Scientist: The target is the ribonuclease P protein component of a Gammaproteobacteria bacterium: MHDSQEQKLEFQLPKRCRLTGSAQFGAVFSQHKKVSNRHFRILVRYKHDQSDSRIGIIVSRRVSRKAVNRNRIKRQLREAFRLNRHKLKNMDLIVIAHRICETATNDELSGSVIKLLRKLES

The starting nanobody, numbered sequentially, is: EVQLVESGGGLVQAGGSLRLSCAASGFTISNYDAYWYRQAPGKEREWVAAIFVEEDKIYADSVKGRFTISRDNSKNTVYLQMNSLKPEDTAVYYCNVGDFSDEFGDDDYWGQGTQVTVSS

The two are predicted to dock like this:
Amino acid sequence: MHDSQEQKLEFQLPKRCRLTGSAQFGAVFSQHKKVSNRHFRILVRYKHDQSDSRIGIIVSRRVSRKAVNRNRIKRQLREAFRLNRHKLKNMDLIVIAHRICETATNDELSGSVIKLLRKLES
Amino acid sequence: EVQLVESGGGLVQAGGSLRLSCAASGFTISNYDAYWYRQAPGKEREWVAAIFVEEDKIYADSVKGRFTISRDNSKNTVYLQMNSLKPEDTAVYYCNVGDFSDEFGDDDYWGQGTQVTVSS
């Protein structure tokens, strides 16, 4: 097994599973359902083609002025999605962080978003 | 009755500016994420800008740097300041909120919008 590159690719969130650009974000904003809790809200657009689910993440400066902290929050969200995306079918997600995420621990962030992702499982 | 009413459109020459208003009644708009969309003749409606409950703002690439979304909670109104207008910005502009189908019914909620026409 060519393990280091294949394992690295398997654990990274591929670019095809990330929402990129205004058109993809705009499509979700134009037509979606919403689930939320104290840490996050998730906008969900269901697709009818058999394509991979994709995630977009919004963590603004109002959540944290420190880029390292915003990147910490984004990393937790990407990792939770990467590990759970096999349970999510044909959807584009935008995850929007609430201000309370600024002081949340990594375990709190991960557990919170996983609870929301479970509401989206078919 | 719940309403969003767009206004402020008009005819303007390329390079000009307009400010659109989206006045909400029957609910408090600051409790919702709000969006501007536009639809040119013969084209599908496209998203333009968003302002979130937390007051963060994002824009479509085609308008970034030229348009600014804002909200005045005392007037229950969302605005779109459009600068450096181009003929391709010609469209009917609409506003909407993110939870509309659950809060306001399943009917297609797109009002009449406000026409923006940019002449070359």

All structures and binding effects here are computed, not measured in a laboratory.

Should I expect F52S/I58D to leave binding intact, or change it? Both CDR2 residues rest against target F29, and F52 also meets target I58 and I96.

Colleague: Change it, for the worse, the prediction says. The variant has no reliable pose. Polar groups probably suit this hydrophobic patch poorly, though neither mutation can be blamed alone.

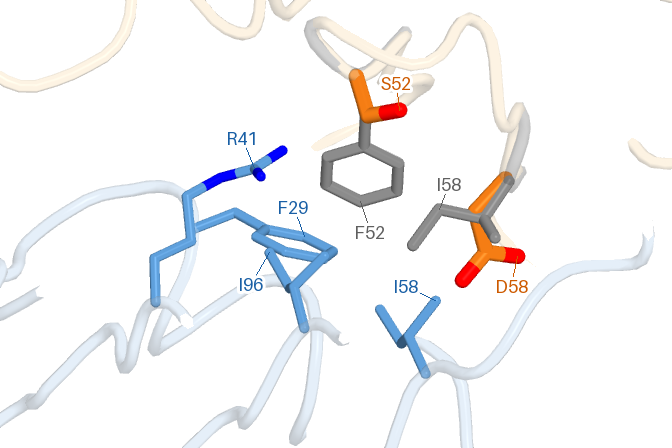
F52S/I58D overlaid on the earlier pose near target F29, I58 and I96, with old side chains gray, new ones orange and target residues blue. These views use one predicted model apiece and draw its polar contacts as dashes; the text goes by what most predictions agree on, which may be fewer bonds.

Scientist: How does F52V/Y59L affect recognition? It replaces that same phenylalanine and a CDR2 tyrosine that grazes target S22.

Colleague: Predicted recognition looks essentially the same, so the starting design remains the incumbent. V52 only brushes target R41 and I96, and L59 makes no lasting contact. Binder A50 now meets target F29, perhaps compensating for the missing ring.

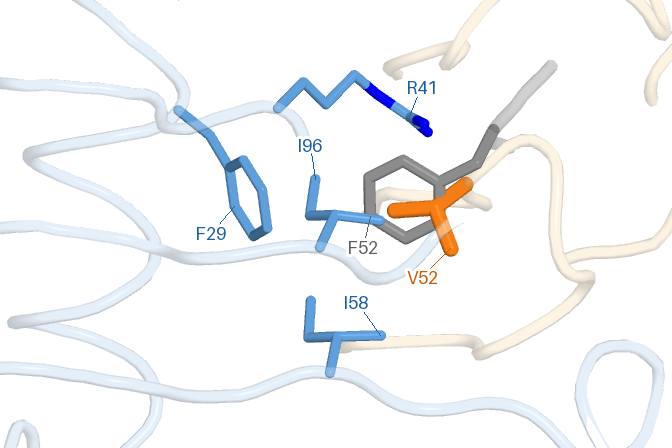
F52V with target F29, R41, I58 and I96.

Scientist: Quick sanity check on D33E, where the CDR1 aspartate forms a salt bridge with target R41: gain, loss, or wash?

Colleague: A predicted loss, with no dependable pose. The charge is unchanged, so the extra methylene may misplace the carboxylate.

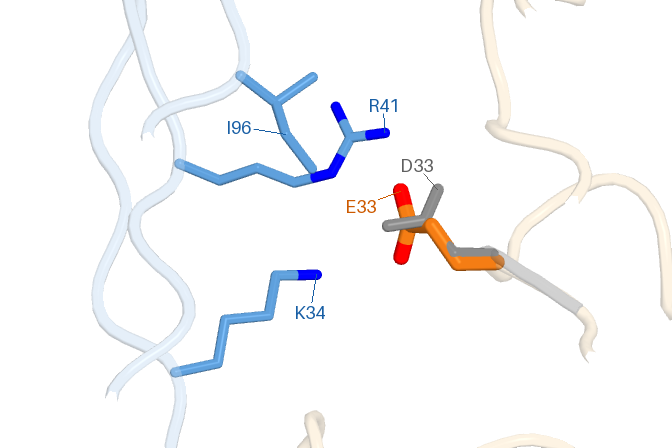
D33E overlaid on the earlier pose, with target K34, R41 and I96.

Scientist: Would D106N change binding? This CDR3 aspartate has no consistent contact with the target.

Colleague: Yes, for the better in the model, and the variant becomes the incumbent. The neutral asparagine makes no consistent contact either, so the contacts don't explain the gain.

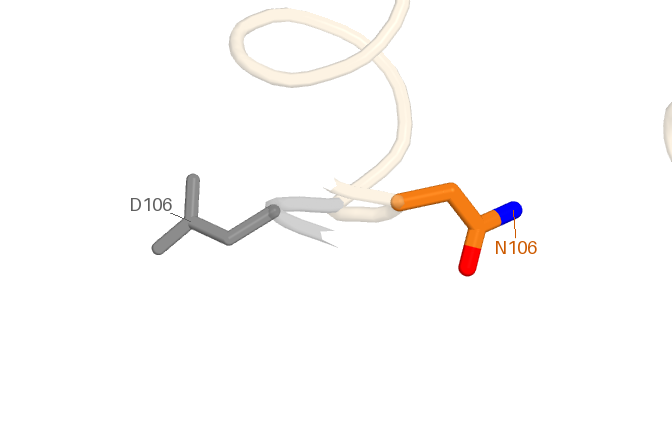
D106N, with the old binder overlaid on the new pose and no target residue close enough to draw.

Scientist: Help me understand Y35L. That CDR1 tyrosine lies against target F29.

Colleague: Predicted recognition suffers badly, and the binder's placement becomes uncertain. Leucine is hydrophobic too, but presumably lacks the reach and flat face that tyrosine offers F29.

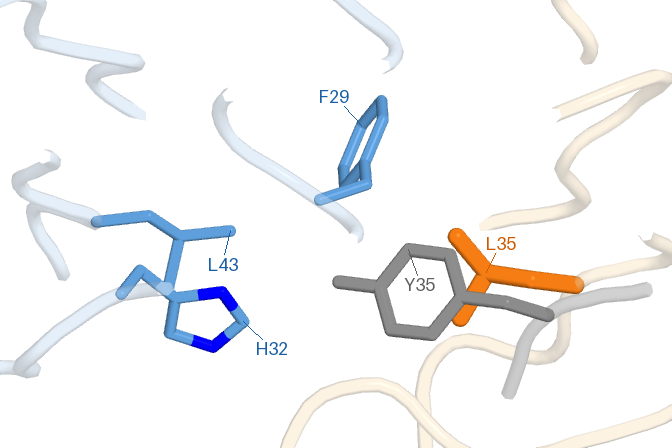
Y35L with target F29, H32 and L43.

Scientist: Gain, loss, or wash for E54H? The CDR2 glutamate forms another salt bridge with target R41.

Colleague: A large predicted loss, without a trustworthy pose. A mostly neutral histidine probably cannot replace the negative charge beside that arginine.

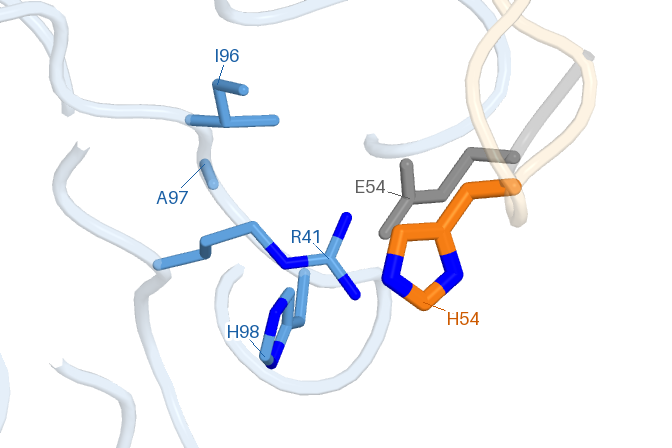
E54H with target R41, I96, A97 and H98.

Scientist: Should I expect E55G to leave binding intact? The neighbouring glutamate leans on target R62.

Colleague: No, expect it to weaken. Glycine hardly reaches R62. Binder D61 also loses its hydrogen bonds to target S22, while binder Y37 switches its bond from the backbone of target F29 to S30. Removing the side chain may loosen the loop and shift the binder.

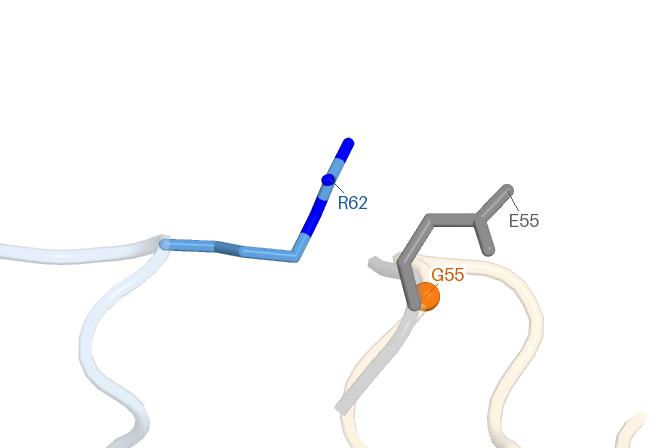
E55G with target R62.

Scientist: What does D99Y/G105S do to recognition? In CDR3, D99 only skims target H32 and K34, and G105 has no regular partner.

Colleague: Predicted recognition improves greatly, making this the incumbent. Y99 just grazes K34, but S105 forms a backbone-to-backbone hydrogen bond with it. Binder F100 gains contact with target K34 and S36, and binder I58 with target F25, while a few framework contacts fade. CDR3 seems to settle along the target's strand, though the credit belongs to the pair.

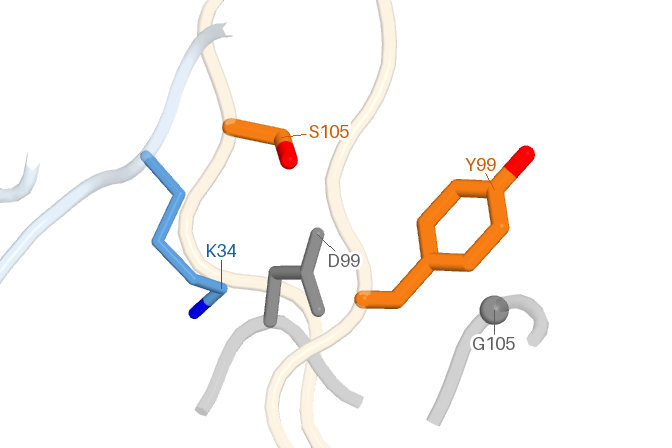
D99Y/G105S beside target K34, with the old binder overlaid on the new pose.

Scientist: Quick check on Y35I/S105G, which replaces the tyrosine against target F29 and the serine bonded to target K34?

Colleague: A large predicted loss. I35 only brushes target F29 and H32, the backbone bond disappears, and binder F104 loses target K33, V44 and Y46. Both the missing ring and a floppier CDR3 could contribute, so this doesn't isolate serine's value.

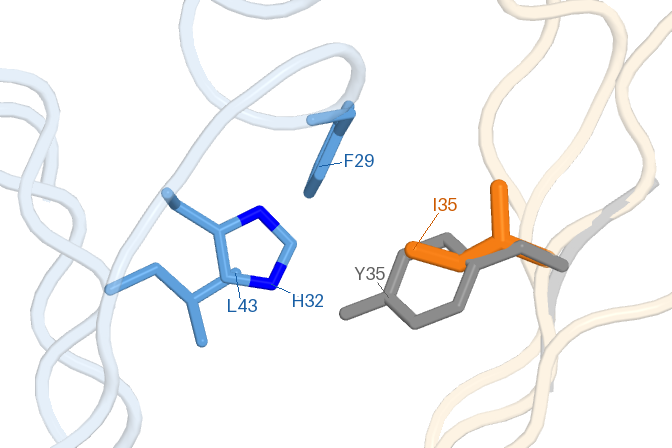
Y35I with target F29, H32 and L43.

Scientist: Would F100W alter binding? This CDR3 phenylalanine sits against target K34, S36, R41 and L43.

Colleague: It is predicted to worsen it. Tryptophan keeps those contacts and adds target V35, but binder F104 loses target V44, and binder D107 loses a backbone hydrogen bond to K34. The larger ring may displace the rest of the loop.

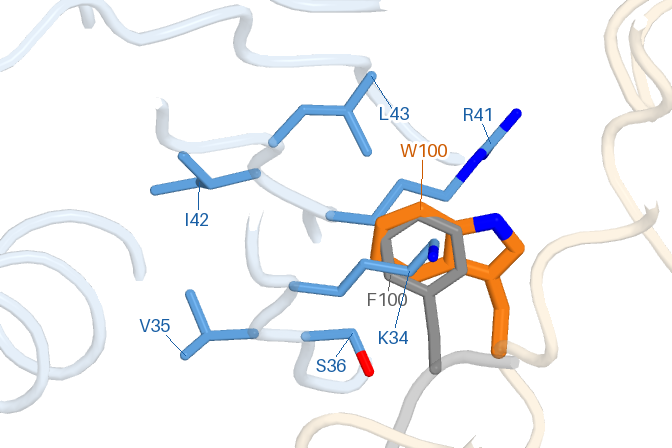
F100W with target K34, V35, S36, R41 and L43.

Scientist: I wonder about V53M. The CDR2 valine makes only glancing contact with target R41.

Colleague: Recognition improves in the prediction, and this variant is now the incumbent. Methionine rests against R41, probably because its longer, flexible chain can reach the arginine and lie alongside it.

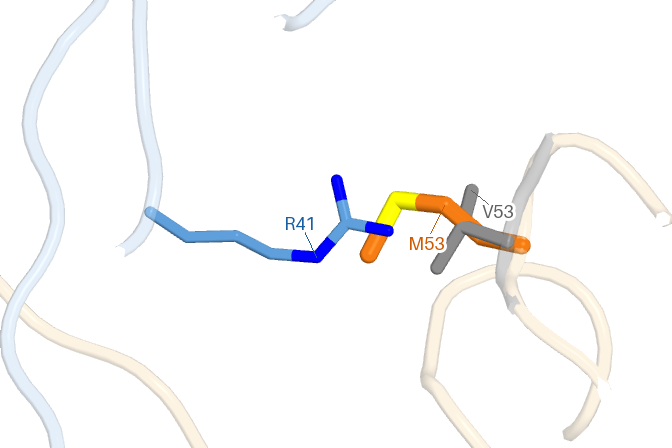
V53M with target R41.

Scientist: And E55W: gain, loss, or wash? In the incumbent, E55 both touches target R62 and forms a salt bridge with it.

Colleague: A large computed loss. Tryptophan finds no stable partner, and binder F100, F104 and N106 each lose a contact. Taken with E55G, this suggests the position needs its negative charge, which bulk cannot replace.

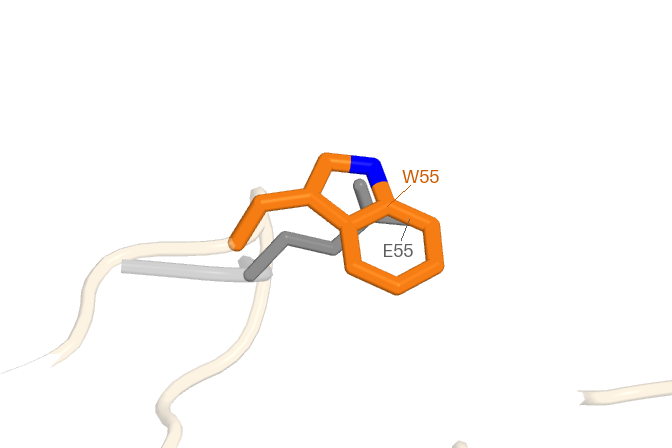
E55W, with the old binder overlaid on the new pose and no target residue close enough to draw.

Scientist: Should I expect D33K to change binding? It replaces the aspartate paired with target R41.

Colleague: Yes, much for the worse in the model, which finds no convincing pose. Lysine likely repels the arginine. Since glutamate also lost ground, both charge and length appear to matter.

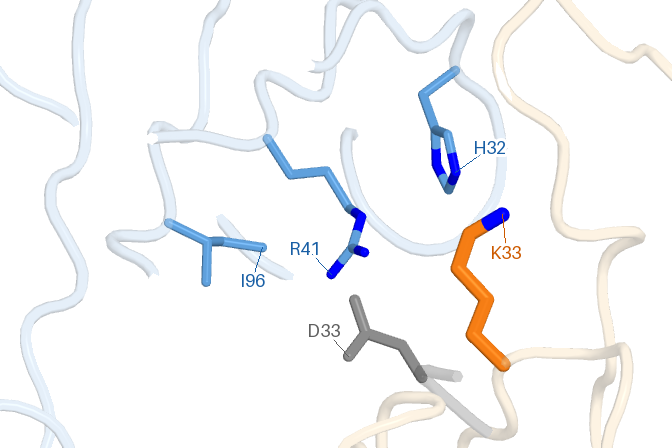
D33K with target H32, R41 and I96.

Scientist: What is the effect of F104I? That CDR3 ring contacts target K33, V44, Y46 and L120.

Colleague: Predicted recognition improves, so the variant takes over as incumbent. Isoleucine keeps K33 and L120 and trades V44 and Y46 for target V35 and K119. Binder F100 also gains V35, though binder N106 loses K33. A smaller hydrophobic group may fit more closely between the target's strand and its C-terminal helix.

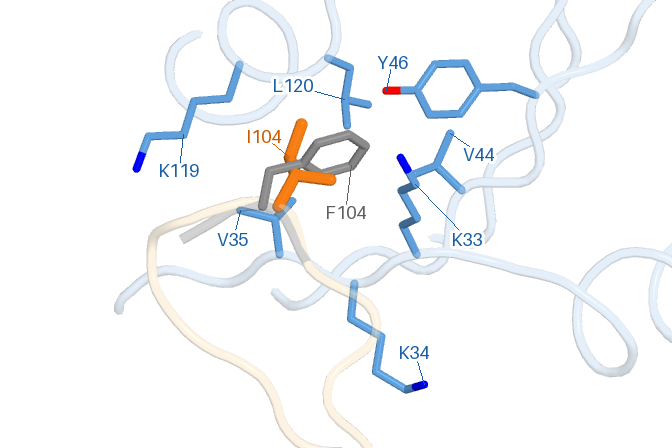
F104I with target K33, V35, V44, Y46, K119 and L120.

Scientist: Sanity check on F52Y, at the ring touching target F29, I58 and I96?

Colleague: A large predicted loss, with no pose to rely on. The added hydroxyl may be crowded, or buried without a partner. That fits the variant with a smaller, nonpolar valine holding level while the one with serine fell, although both carried second mutations.

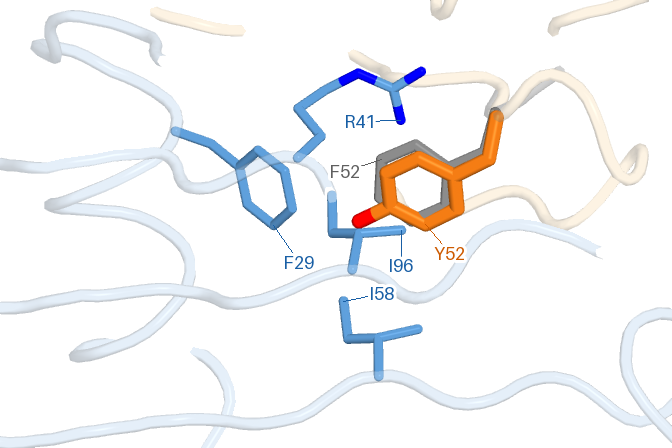
F52Y with target F29, R41, I58 and I96.

Scientist: Would D108G leave binding intact? This CDR3 aspartate forms a salt bridge with target K34.

Colleague: Yes, predicted binding is about the same, and the incumbent stays. Glycine has no lasting contact, so the bridge seems dispensable, perhaps because it is exposed to water.

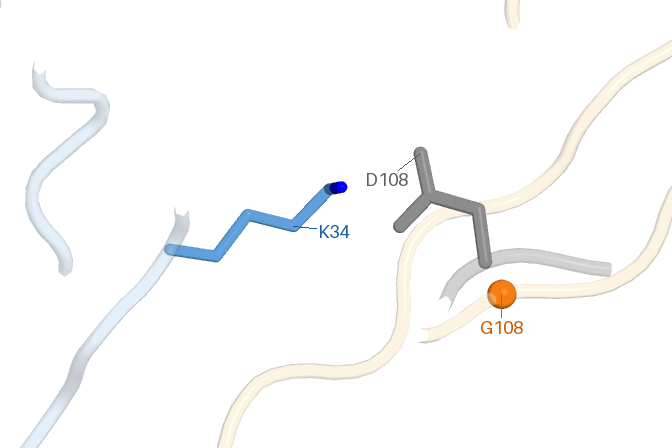
D108G with target K34.

Scientist: Which design comes out best overall?

Colleague: The one carrying V53M/D99Y/F104I/G105S/D106N, which is predicted to bind far better than the start and has a confidently modelled interface: EVQLVESGGGLVQAGGSLRLSCAASGFTISNYDAYWYRQAPGKEREWVAAIFMEEDKIYADSVKGRFTISRDNSKNTVYLQMNSLKPEDTAVYYCNVGYFSDEISNDDYWGQGTQVTVSS

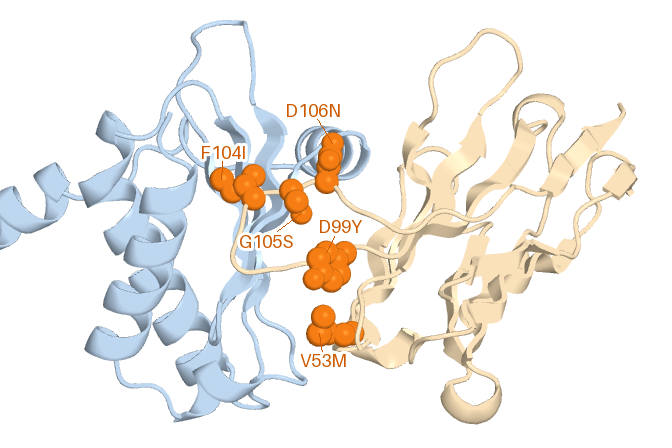
The whole final complex, with the target pale blue, the binder pale orange and side chains that differ from the start as orange spheres.

Scientist: So what does this target want from a binder?

Colleague: The predictions favor hydrophobic cover for target F29 and its neighbours, from binder Y35, F52 and I58, with the ring kept at 35 and a nonpolar side chain at 52. They favor acids facing the target's arginines: binder D33 and E54 for R41, and binder E55 for R62, with binder M53 lying against R41.

They also favor a CDR3 that follows target K33 to S36, with backbone hydrogen bonds from binder S101 and S105, phenylalanine at 100 and isoleucine at 104. Y99 and S105 are supported only as a pair, and N106 helps without a clear contact. Not every salt bridge counts, as binder D108 suggests.

The modelled results argue against lengthening or reversing the acid at binder 33, dropping the charge at 54 or 55, putting an aliphatic residue at 35 or a hydroxyl at 52, and enlarging the ring at 100.